A groove between helices poses a two-part chemical problem: its hydrocarbon side chains offer a surface to bury, while the polar and charged groups among them need either water or a new partner. Our example is the flagellar protein FlgN from Candidatus Brocadiales, possibly one domain of it, with a 63-residue minibinder. Both the structures and the verdicts on binding come from prediction, not measurement.

Target sequence: MENLNTANREEMLSYLTRKQEYYGRILKLTEQQDEAILSNNTEKLNLITTEKENCIQEIKRLDKLNIRAYEELSTNNNRLKQDKQLYPLLNQLQSTITKIQNYDLNSISKLDSSVRNTKGRLNGLNKRMRAQKSMRHQKFLSPRFVDVLH

Starting binder: MESLEKIIENYEKLRPYFRRRIAKIASEKSGSEGGEEEIKSLLNQLEFYEMIFRDAVILAKIL

Predicted complex (target, then binder):
């Protein structure tokens, strides 16, 4: 019997459920963002960007508050696969995350295709410009297969 | 079905886009208030996609 104990399982279920709620919200906002780009609705784009940032900060907070659950995801894969409640939730979370990636890739492709729409690119760029670290940190944060697996 | 290769491929498409935009602003608007804010926002967006990438890899190893 290699199931998670009841307390750890409840923590994991709550953590993943809340995380899926925020990622699901980001996906919905991402779909609305795509529509707002096509209609050149700058005010809506600003509102969407602010709400997505709020959701992102909430996911970061969840990861910090639930560090044991986060680490267990990274290290205890076989037990999670066999859990009839956790496994469908993990699948849902993966589907949501990859849909967000795909939508954002499509949006970027549309902006690149509209090279002569300089005003639209500047507006999109301004909404994406936020306080953060210098460009050199990207090399350290670049996904390496081994580094990401931890 | 979302494979690990697809997840990596998607992130590797997103990353160069933001890096090119950041580099262009740094070259053209270095030291300006608007340029620095634009770079910070792009870095925040890139950090989000790094978070997504980490979560997606973790999930791919389980699933």
């Amino acid at each position: 019997m290699e199931n998670l104990n009841t307390a750890n399982r409840e923590e994991m279920l709550s953590y993943l459920t809340r995380k899926q709620e925020y990622y699901g919200r980001i996906l919905k906002l991402t779909e609305q963002q795509d529509e707002a780009i096509l209609s050149n609705n700058t005010e809506k784009l600003n509102l969407i960007t602010t709400e997505k940032e709020n959701c992102i900060q909430e996911i970061k907070r969840l990861d910090k508050l639930n560090i044991r659950a986060y680490e267990e995801l990274s290290t205890n894969n076989n037990r999670l696969k066999q859990d009839k409640q956790l496994y469908p939730l993990l699948n849902q979370l993966q589907s949501t995350i990859t849909k967000i990636q795909n939508y954002d890739l499509n949006s970027i492709s549309k902006l690149d295709s509209s090279v002569r729409n300089t005003k639209g690119r500047l507006n999109g760029l301004n909404k994406r410009m936020r306080a953060q670290k210098s460009m050199r940190h990207q090399k350290f944060l670049s996904p390496r297969f081994v580094d990401v697996l931890h | 079905m979302e494979s690990l290769e697809k997840i990596i491929e998607n992130y590797e498409k997103l990353r160069p886009y933001f890096r090119r935009r950041i580099a262009k602003i740094a070259s053209e608007k270095s030291g300006s208030e608007g340029g620095e804010e634009e770079i910070k926002s792009l870095l925040n967006q890139l950090e989000f996609y790094e978070m997504i990438f980490r979560d997606a890899v973790i999930l791919a190893k389980i699933l």

The binder has two helices. The second runs along the groove, from target Ile26 and Ile56 toward target Leu90, while the first lies near target Leu105 and Ile108. Edits always name binder residues. Each mutant is compared with the parent, the best design so far, and most also settle into a somewhat different pose, which can alter distant contacts.

We begin with p.Glu38Met and p.Asn44Thr, at second-helix positions that have no stable contact with the target. The predicted effect is negative. Met38 reaches target Asp147, Thr44 finds no partner, and binder Asn10 loses its hydrogen bond to target Asn102. Methionine may simply be a poor neighbor for a carboxylate.

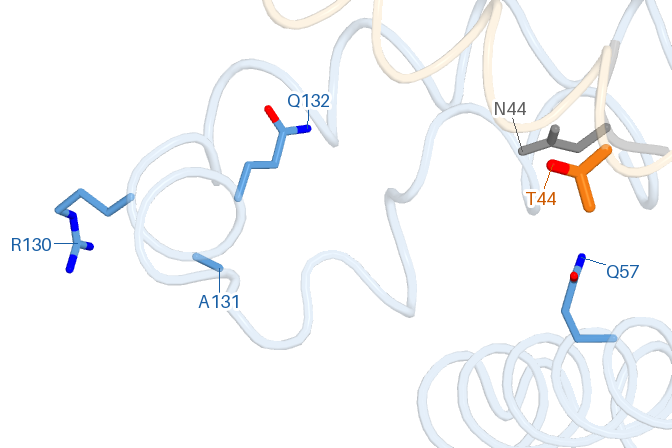
The edit p.Asn44Thr with target Gln57, Arg130, Ala131 and Gln132, showing the old side chain in gray, the new in orange and target residues in blue. In every panel, a dashed line is a polar contact in that particular model; some don't hold up in repeat predictions, and the text doesn't count them.

Mutant 2 combines p.Leu4Phe, p.Glu12Asp and p.Arg15Asp, all at first-helix positions off the interface. It is inferior by the score. The new residues stay unengaged, but binder Ile52 loses target Ile97 and Ile100. Aspartate is a poor helix former, so the effect may be indirect.

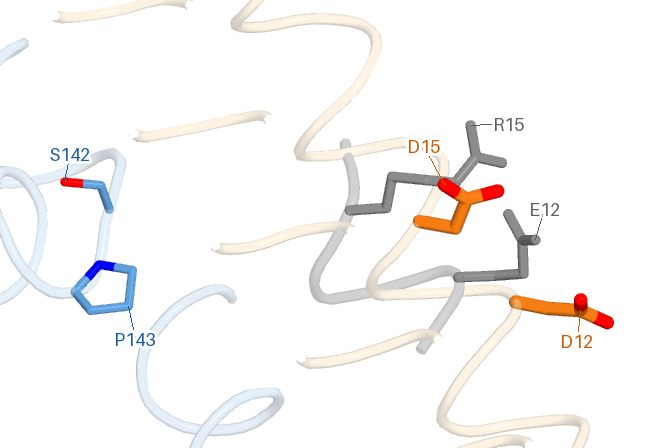
The edits p.Arg15Asp and p.Glu12Asp with target Ser142 and Pro143.

In mutant 3, p.Phe53Trp enlarges an unengaged second-helix residue, and p.Leu63Ser replaces the terminal leucine, which nestles among target Tyr87, Leu90, Asn91 and Gln94. The pair is predicted to weaken binding. Trp53 only grazes target Gln101, and Ser63 trades the leucine's contacts for a backbone hydrogen bond with target Lys81. Lost nonpolar burial is a plausible cause.

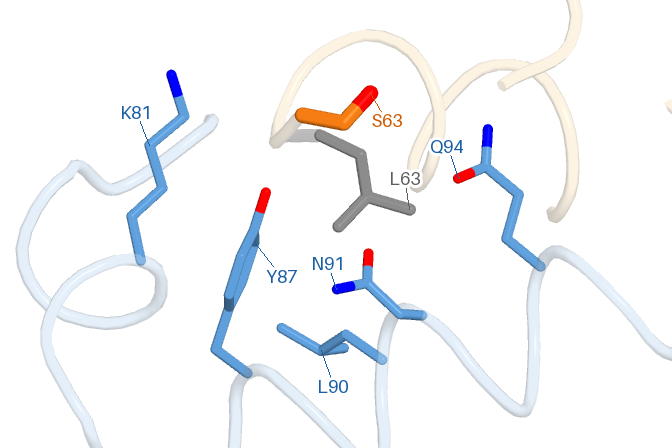
The edit p.Leu63Ser with target Lys81, Tyr87, Leu90, Asn91 and Gln94.

Next come p.Arg19Phe, away from the interface, and p.Glu47Tyr, which replaces a second-helix glutamate that forms a salt bridge with target Lys60. This mutant is expected to be a weaker binder. Phe19 touches nothing, while Tyr47 rests against target Ile56 and Lys60. The added surface probably fails to repay the lost charge pair.

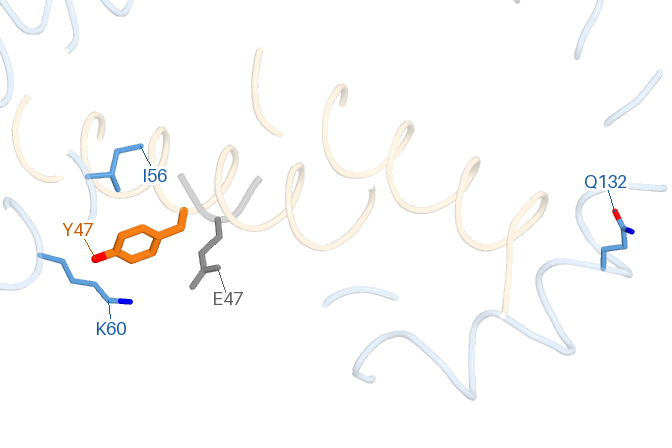
The edit p.Glu47Tyr with target Ile56, Lys60 and Gln132.

Mutant 5 carries p.Leu43Arg, at a position without a partner, and p.Ile62Val, near the second helix's end, where isoleucine contacts target Leu73, Asn77, Leu80 and Leu90. The predicted effect is about neutral. Arg43 stays free and Val62 keeps only target Leu80, suggesting that this site tolerates a smaller side chain.

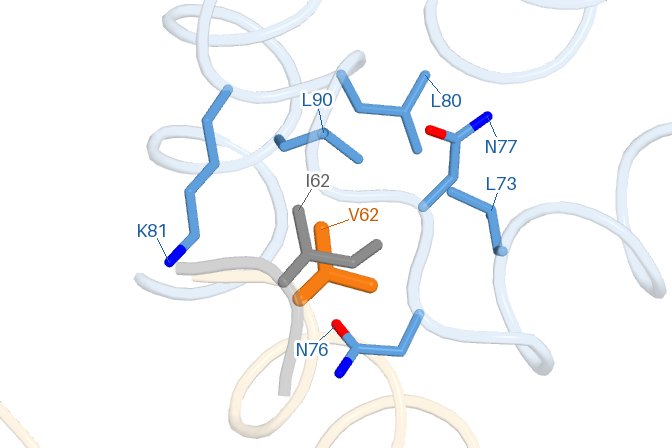
The edit p.Ile62Val with target Leu73, Asn76, Asn77, Leu80, Lys81 and Leu90.

Mutant 6 changes one unengaged residue on each helix, through p.Arg21Lys and p.Gln45Lys. By the score it is level with the parent. Neither lysine finds a lasting partner, as fits long polar side chains left in water.

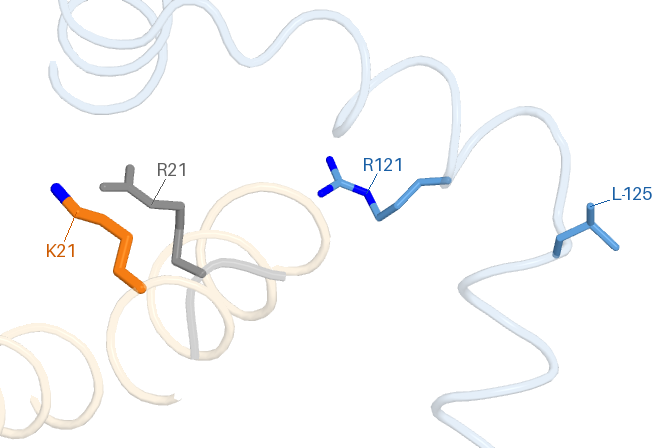
The edit p.Arg21Lys with target Arg121 and Leu125.

Mutant 7 joins p.Ile62Val to p.Phe48Leu. Phe48, midway along the second helix, lies against target Ile26, Ile56 and Ile100. Together the edits are predicted to weaken binding. Leu48 keeps the first two isoleucines, Val62 again holds only target Leu80, and binder Asn10 leaves target Gln101. Shrinking two interface residues with little added elsewhere may cost too much buried surface.

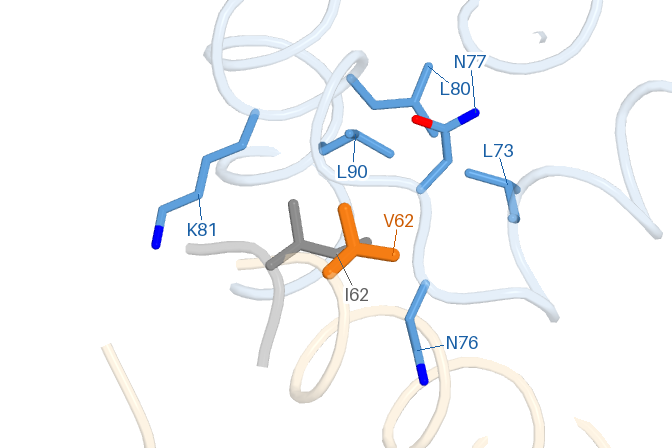
The edit p.Ile62Val with target Leu73, Asn76, Asn77, Leu80, Lys81 and Leu90.

In mutant 8, p.Phe48Arg puts a charge among the same isoleucines, alongside p.Lys40Gln at an unengaged position. Predicted binding hardly changes. Gln40 stays free, and Arg48 touches target Ile56 but approaches the like charge of target Lys52. Binder Met51 and Asp55 gain contacts with target Ile56 and Tyr23 respectively, perhaps compensating. Binder Asn10 loses its bonds to target Gln101 and Asn102, so these seem dispensable.

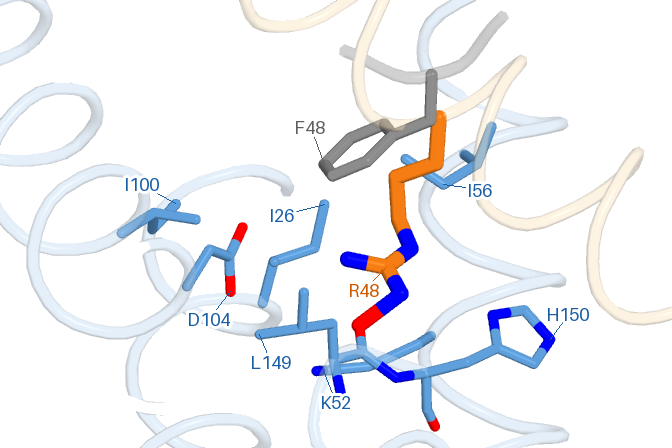
The edit p.Phe48Arg with target Ile26, Lys52, Ile56, Ile100, Asp104, Leu149 and His150.

Mutant 9 combines p.Tyr49His, p.Phe53Trp and p.Leu63Thr. Tyr49 hydrogen-bonds to target Asp104, Phe53 is free, and Leu63 occupies the patch around target Leu90. The predicted effect is negative. His49 preserves the bond, Trp53 brushes target Gln101, and Thr63 keeps much of the patch while bonding to target Tyr87 and Gln94. Binder Ile52 loses target Ile97. Polarity at 63 may be costly, but both mutants at that position also carry Trp53, so the causes cannot be separated.

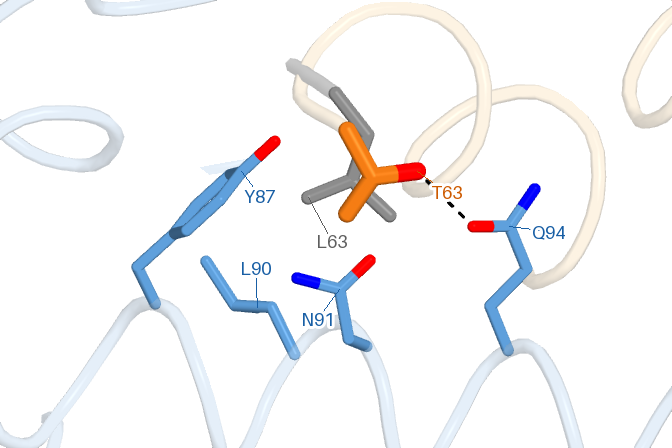
The edit p.Leu63Thr with target Tyr87, Leu90, Asn91 and Gln94.

Mutant 10 pairs p.Lys40Asn, off the interface, with p.Phe48Trp, enlarging the ring that meets the three target isoleucines. It is inferior by the score. Asn40 makes no contact, and Trp48 lies against target Glu53 and Ile56, giving up Ile26 and Ile100. Binder Met51 and Ile52 lose target Tyr23 and Ile97 respectively. The rigid indole may be too bulky for the groove.

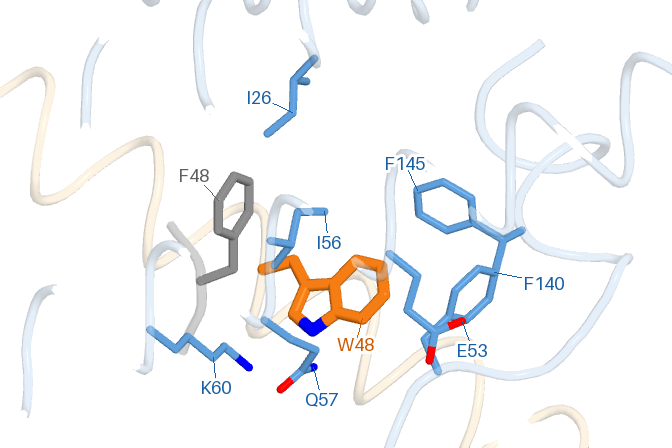
The edit p.Phe48Trp with target Ile26, Glu53, Ile56, Gln57, Lys60, Phe140 and Phe145.

Mutant 11 brings p.Ser41Met, p.Asn44Val and p.Phe48Leu to one face of the second helix. Of the old residues only Phe48 engages the target, at its isoleucine cluster. The combination is predicted to strengthen binding and becomes the parent. Met41 reaches target Gln33, Val44 fits against target Thr49, Lys52 and Glu53, and Leu48 retains target Ile26 and Ile56. Binder Gln45 now hydrogen-bonds to target Lys52 and Asp104. Even polar side chains have carbon segments to bury, and the longer contact strip probably helps. Leu48 also appears in mutant 7, which points to its companions or to the combination.

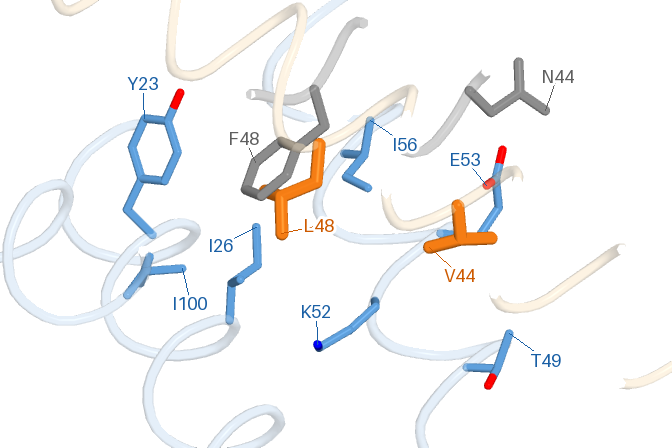
The edits p.Phe48Leu and p.Asn44Val with target Tyr23, Ile26, Thr49, Lys52, Glu53, Ile56 and Ile100.

Mutant 12 makes p.Glu37Val and p.Ile62Val, toward opposite ends of the second helix. In this parent Glu37 touches target Asn46, and Ile62 touches target Tyr70, Leu73 and Ser74. The predicted effect is positive, and both edits are carried forward. Val37 contacts target Thr42, Leu45 and Asn46, while Val62 meets target Leu73, Ser74 and Leu80. Binder Lys40 gains hydrogen bonds to target Asn46 and Thr50, and binder Ser3 gains one to target Gln94. Since Val62 brings no gain in mutants 5 and 7, exchanging a charge for hydrocarbon beside target Leu45 is the likelier cause, though the parent differs too.

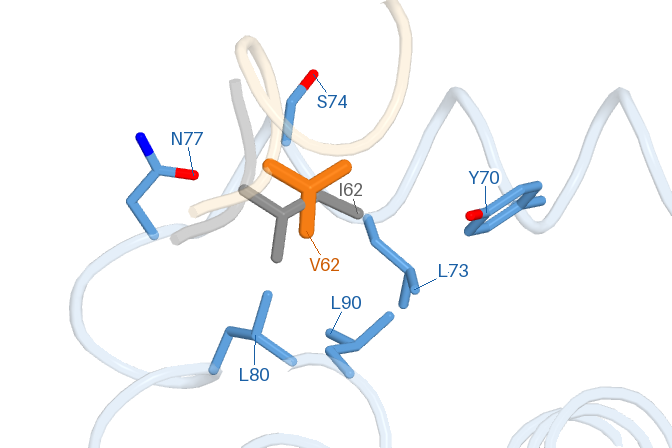
The edit p.Ile62Val with target Tyr70, Leu73, Ser74, Asn77, Leu80 and Leu90.

In mutant 13, p.Tyr11Phe alters a first-helix residue that skims target Gln101, and p.Gln45Asp replaces the amide linking target Lys52 and Asp104. A weaker binder is expected. Phe11 has no stable contact. Asp45 forms a salt bridge with target Lys52 and a hydrogen bond with target Gln33, but sits near target Asp104. A neutral amide can serve both charges, whereas a carboxylate probably repels one.

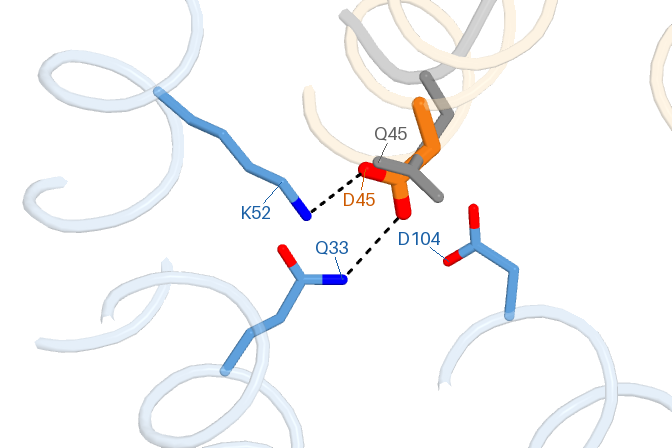
The edit p.Gln45Asp with target Gln33, Lys52 and Asp104.

Mutant 14 has p.Ile7Gln and p.Lys24Glu, both on the first helix. Ile7 lies against target Ile97, Thr98 and Gln101, and Lys24 just reaches target Met135. The predicted effect is negligible. Gln7 hydrogen-bonds to target Gln101, and Glu24 grazes target Leu122. New contacts from binder Lys13 and Leu14 around target Leu105 and Ile108 may offset the lost packing.

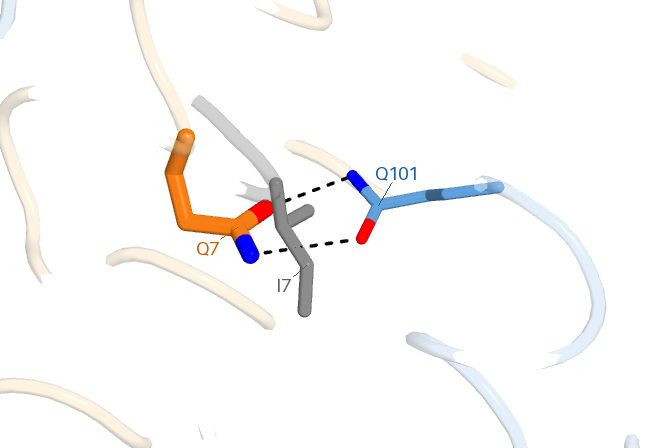
The edit p.Ile7Gln with target Gln101, the old binder superimposed on the new pose.

Mutant 15 combines p.Arg21Lys, p.Gly34Lys and p.Ile52Ala. Arg21 is unengaged, Gly34 brushes target Thr42, and Ile52 sits between target Tyr23 and Ile97. The result is inferior by the score. Lys21 skims target Leu111 and Lys34 hydrogen-bonds to target Asn40, but Ala52 scarcely reaches the isoleucine's partners. A methyl group likely leaves the groove underfilled.

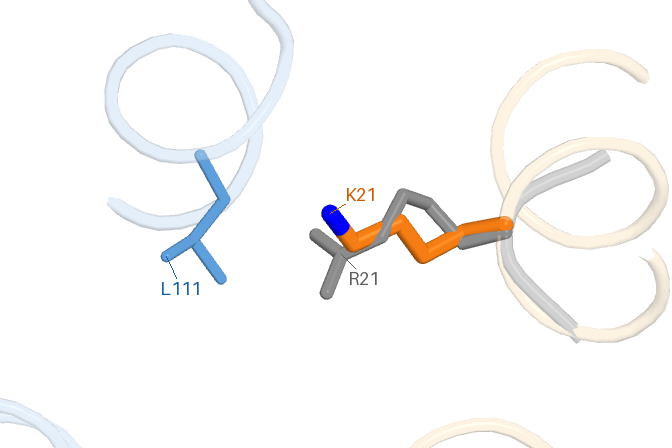
The edit p.Arg21Lys with target Leu111, the old binder superimposed on the new pose.

Mutant 16 carries p.Tyr17Val, where the first helix leans on target Ile108, and p.Glu38Thr, at a position without steady contacts. These edits are predicted to weaken binding. Val17 now only grazes target Ile108, and Thr38 brushes target Leu111. Valine may be too short to replace the ring, although mutant 1 also loses Glu38 and fares poorly.

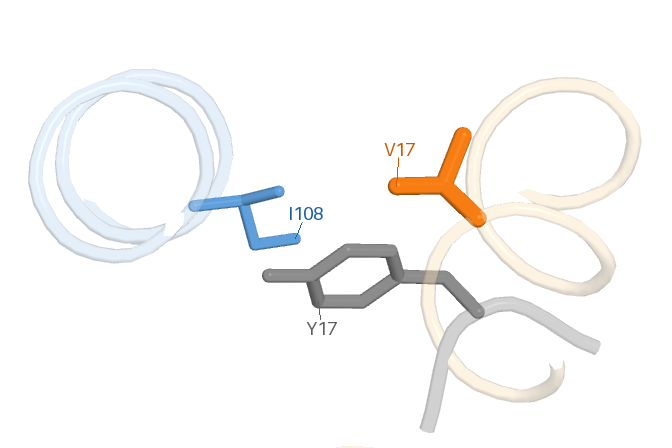
The edit p.Tyr17Val with target Ile108.

In mutant 17, p.Arg19Asn and p.Arg21Lys replace two first-helix arginines that have no lasting partners. Predicted binding is essentially unchanged. Neither replacement engages the target, consistent with polar exchanges in solvent.

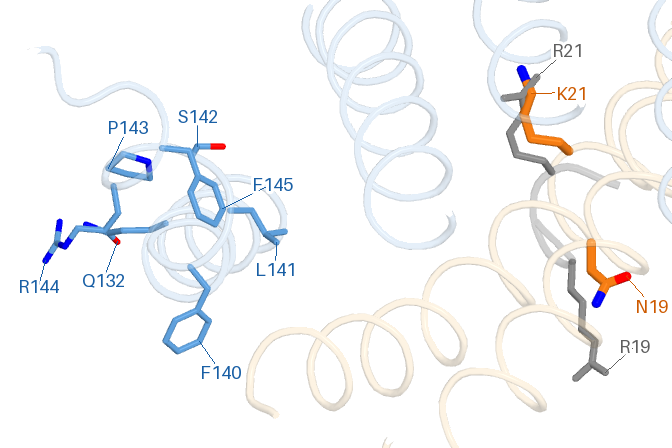
The edits p.Arg19Asn and p.Arg21Lys with target Gln132 and residues Phe140 through Phe145.

The best design is therefore mutant 12, carrying p.Glu37Val, p.Ser41Met, p.Asn44Val, p.Phe48Leu and p.Ile62Val. It is far superior to the start by the score, and its interface is predicted with confidence.

Final binder: MESLEKIIENYEKLRPYFRRRIAKIASEKSGSEGGEVEIKMLLVQLELYEMIFRDAVILAKVL

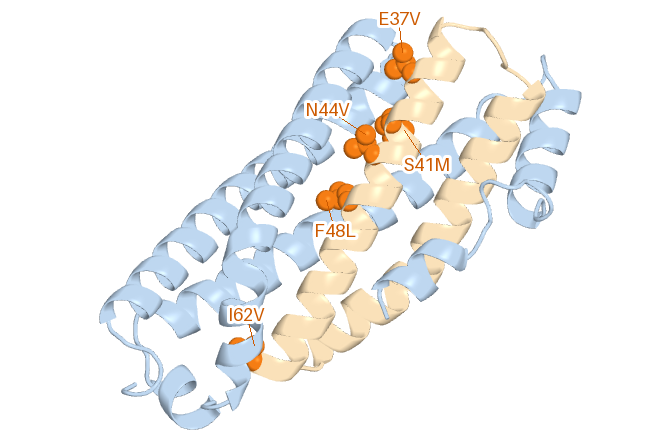
The final complex, with the target in pale blue, the binder in pale orange and side chains that differ from the start as orange spheres.

For this target, the predictions favor a long nonpolar stripe on the binder's second helix. It begins with Val37, Met41 and Val44, covering the region around target Leu45, Gln33 and Thr49. It continues through Leu48, Met51 and Ile52, against target Ile26, Ile56, Tyr23 and Ile97, and ends with Leu59, Val62 and Leu63 around target Leu73, Leu80 and Leu90. Aliphatic side chains of moderate size suit this stripe, while the first helix contributes the ring of Tyr17 at target Ile108.

Along the edges, the models favor matched polar groups: an acid at binder position 47 for target Lys60, a neutral amide at 45 between target Lys52 and Asp104, and a hydrogen-bond donor at 49 for target Asp104. Binder Asp55 pairs with target Lys19, though no mutant tests it. Since every mutant changes several residues, the cautions remain inferences, but the predictions argue against tryptophan at binder position 48, an acid at 45, a lost charge at 47, shortened side chains at 17 and 52, and a small polar residue at 63.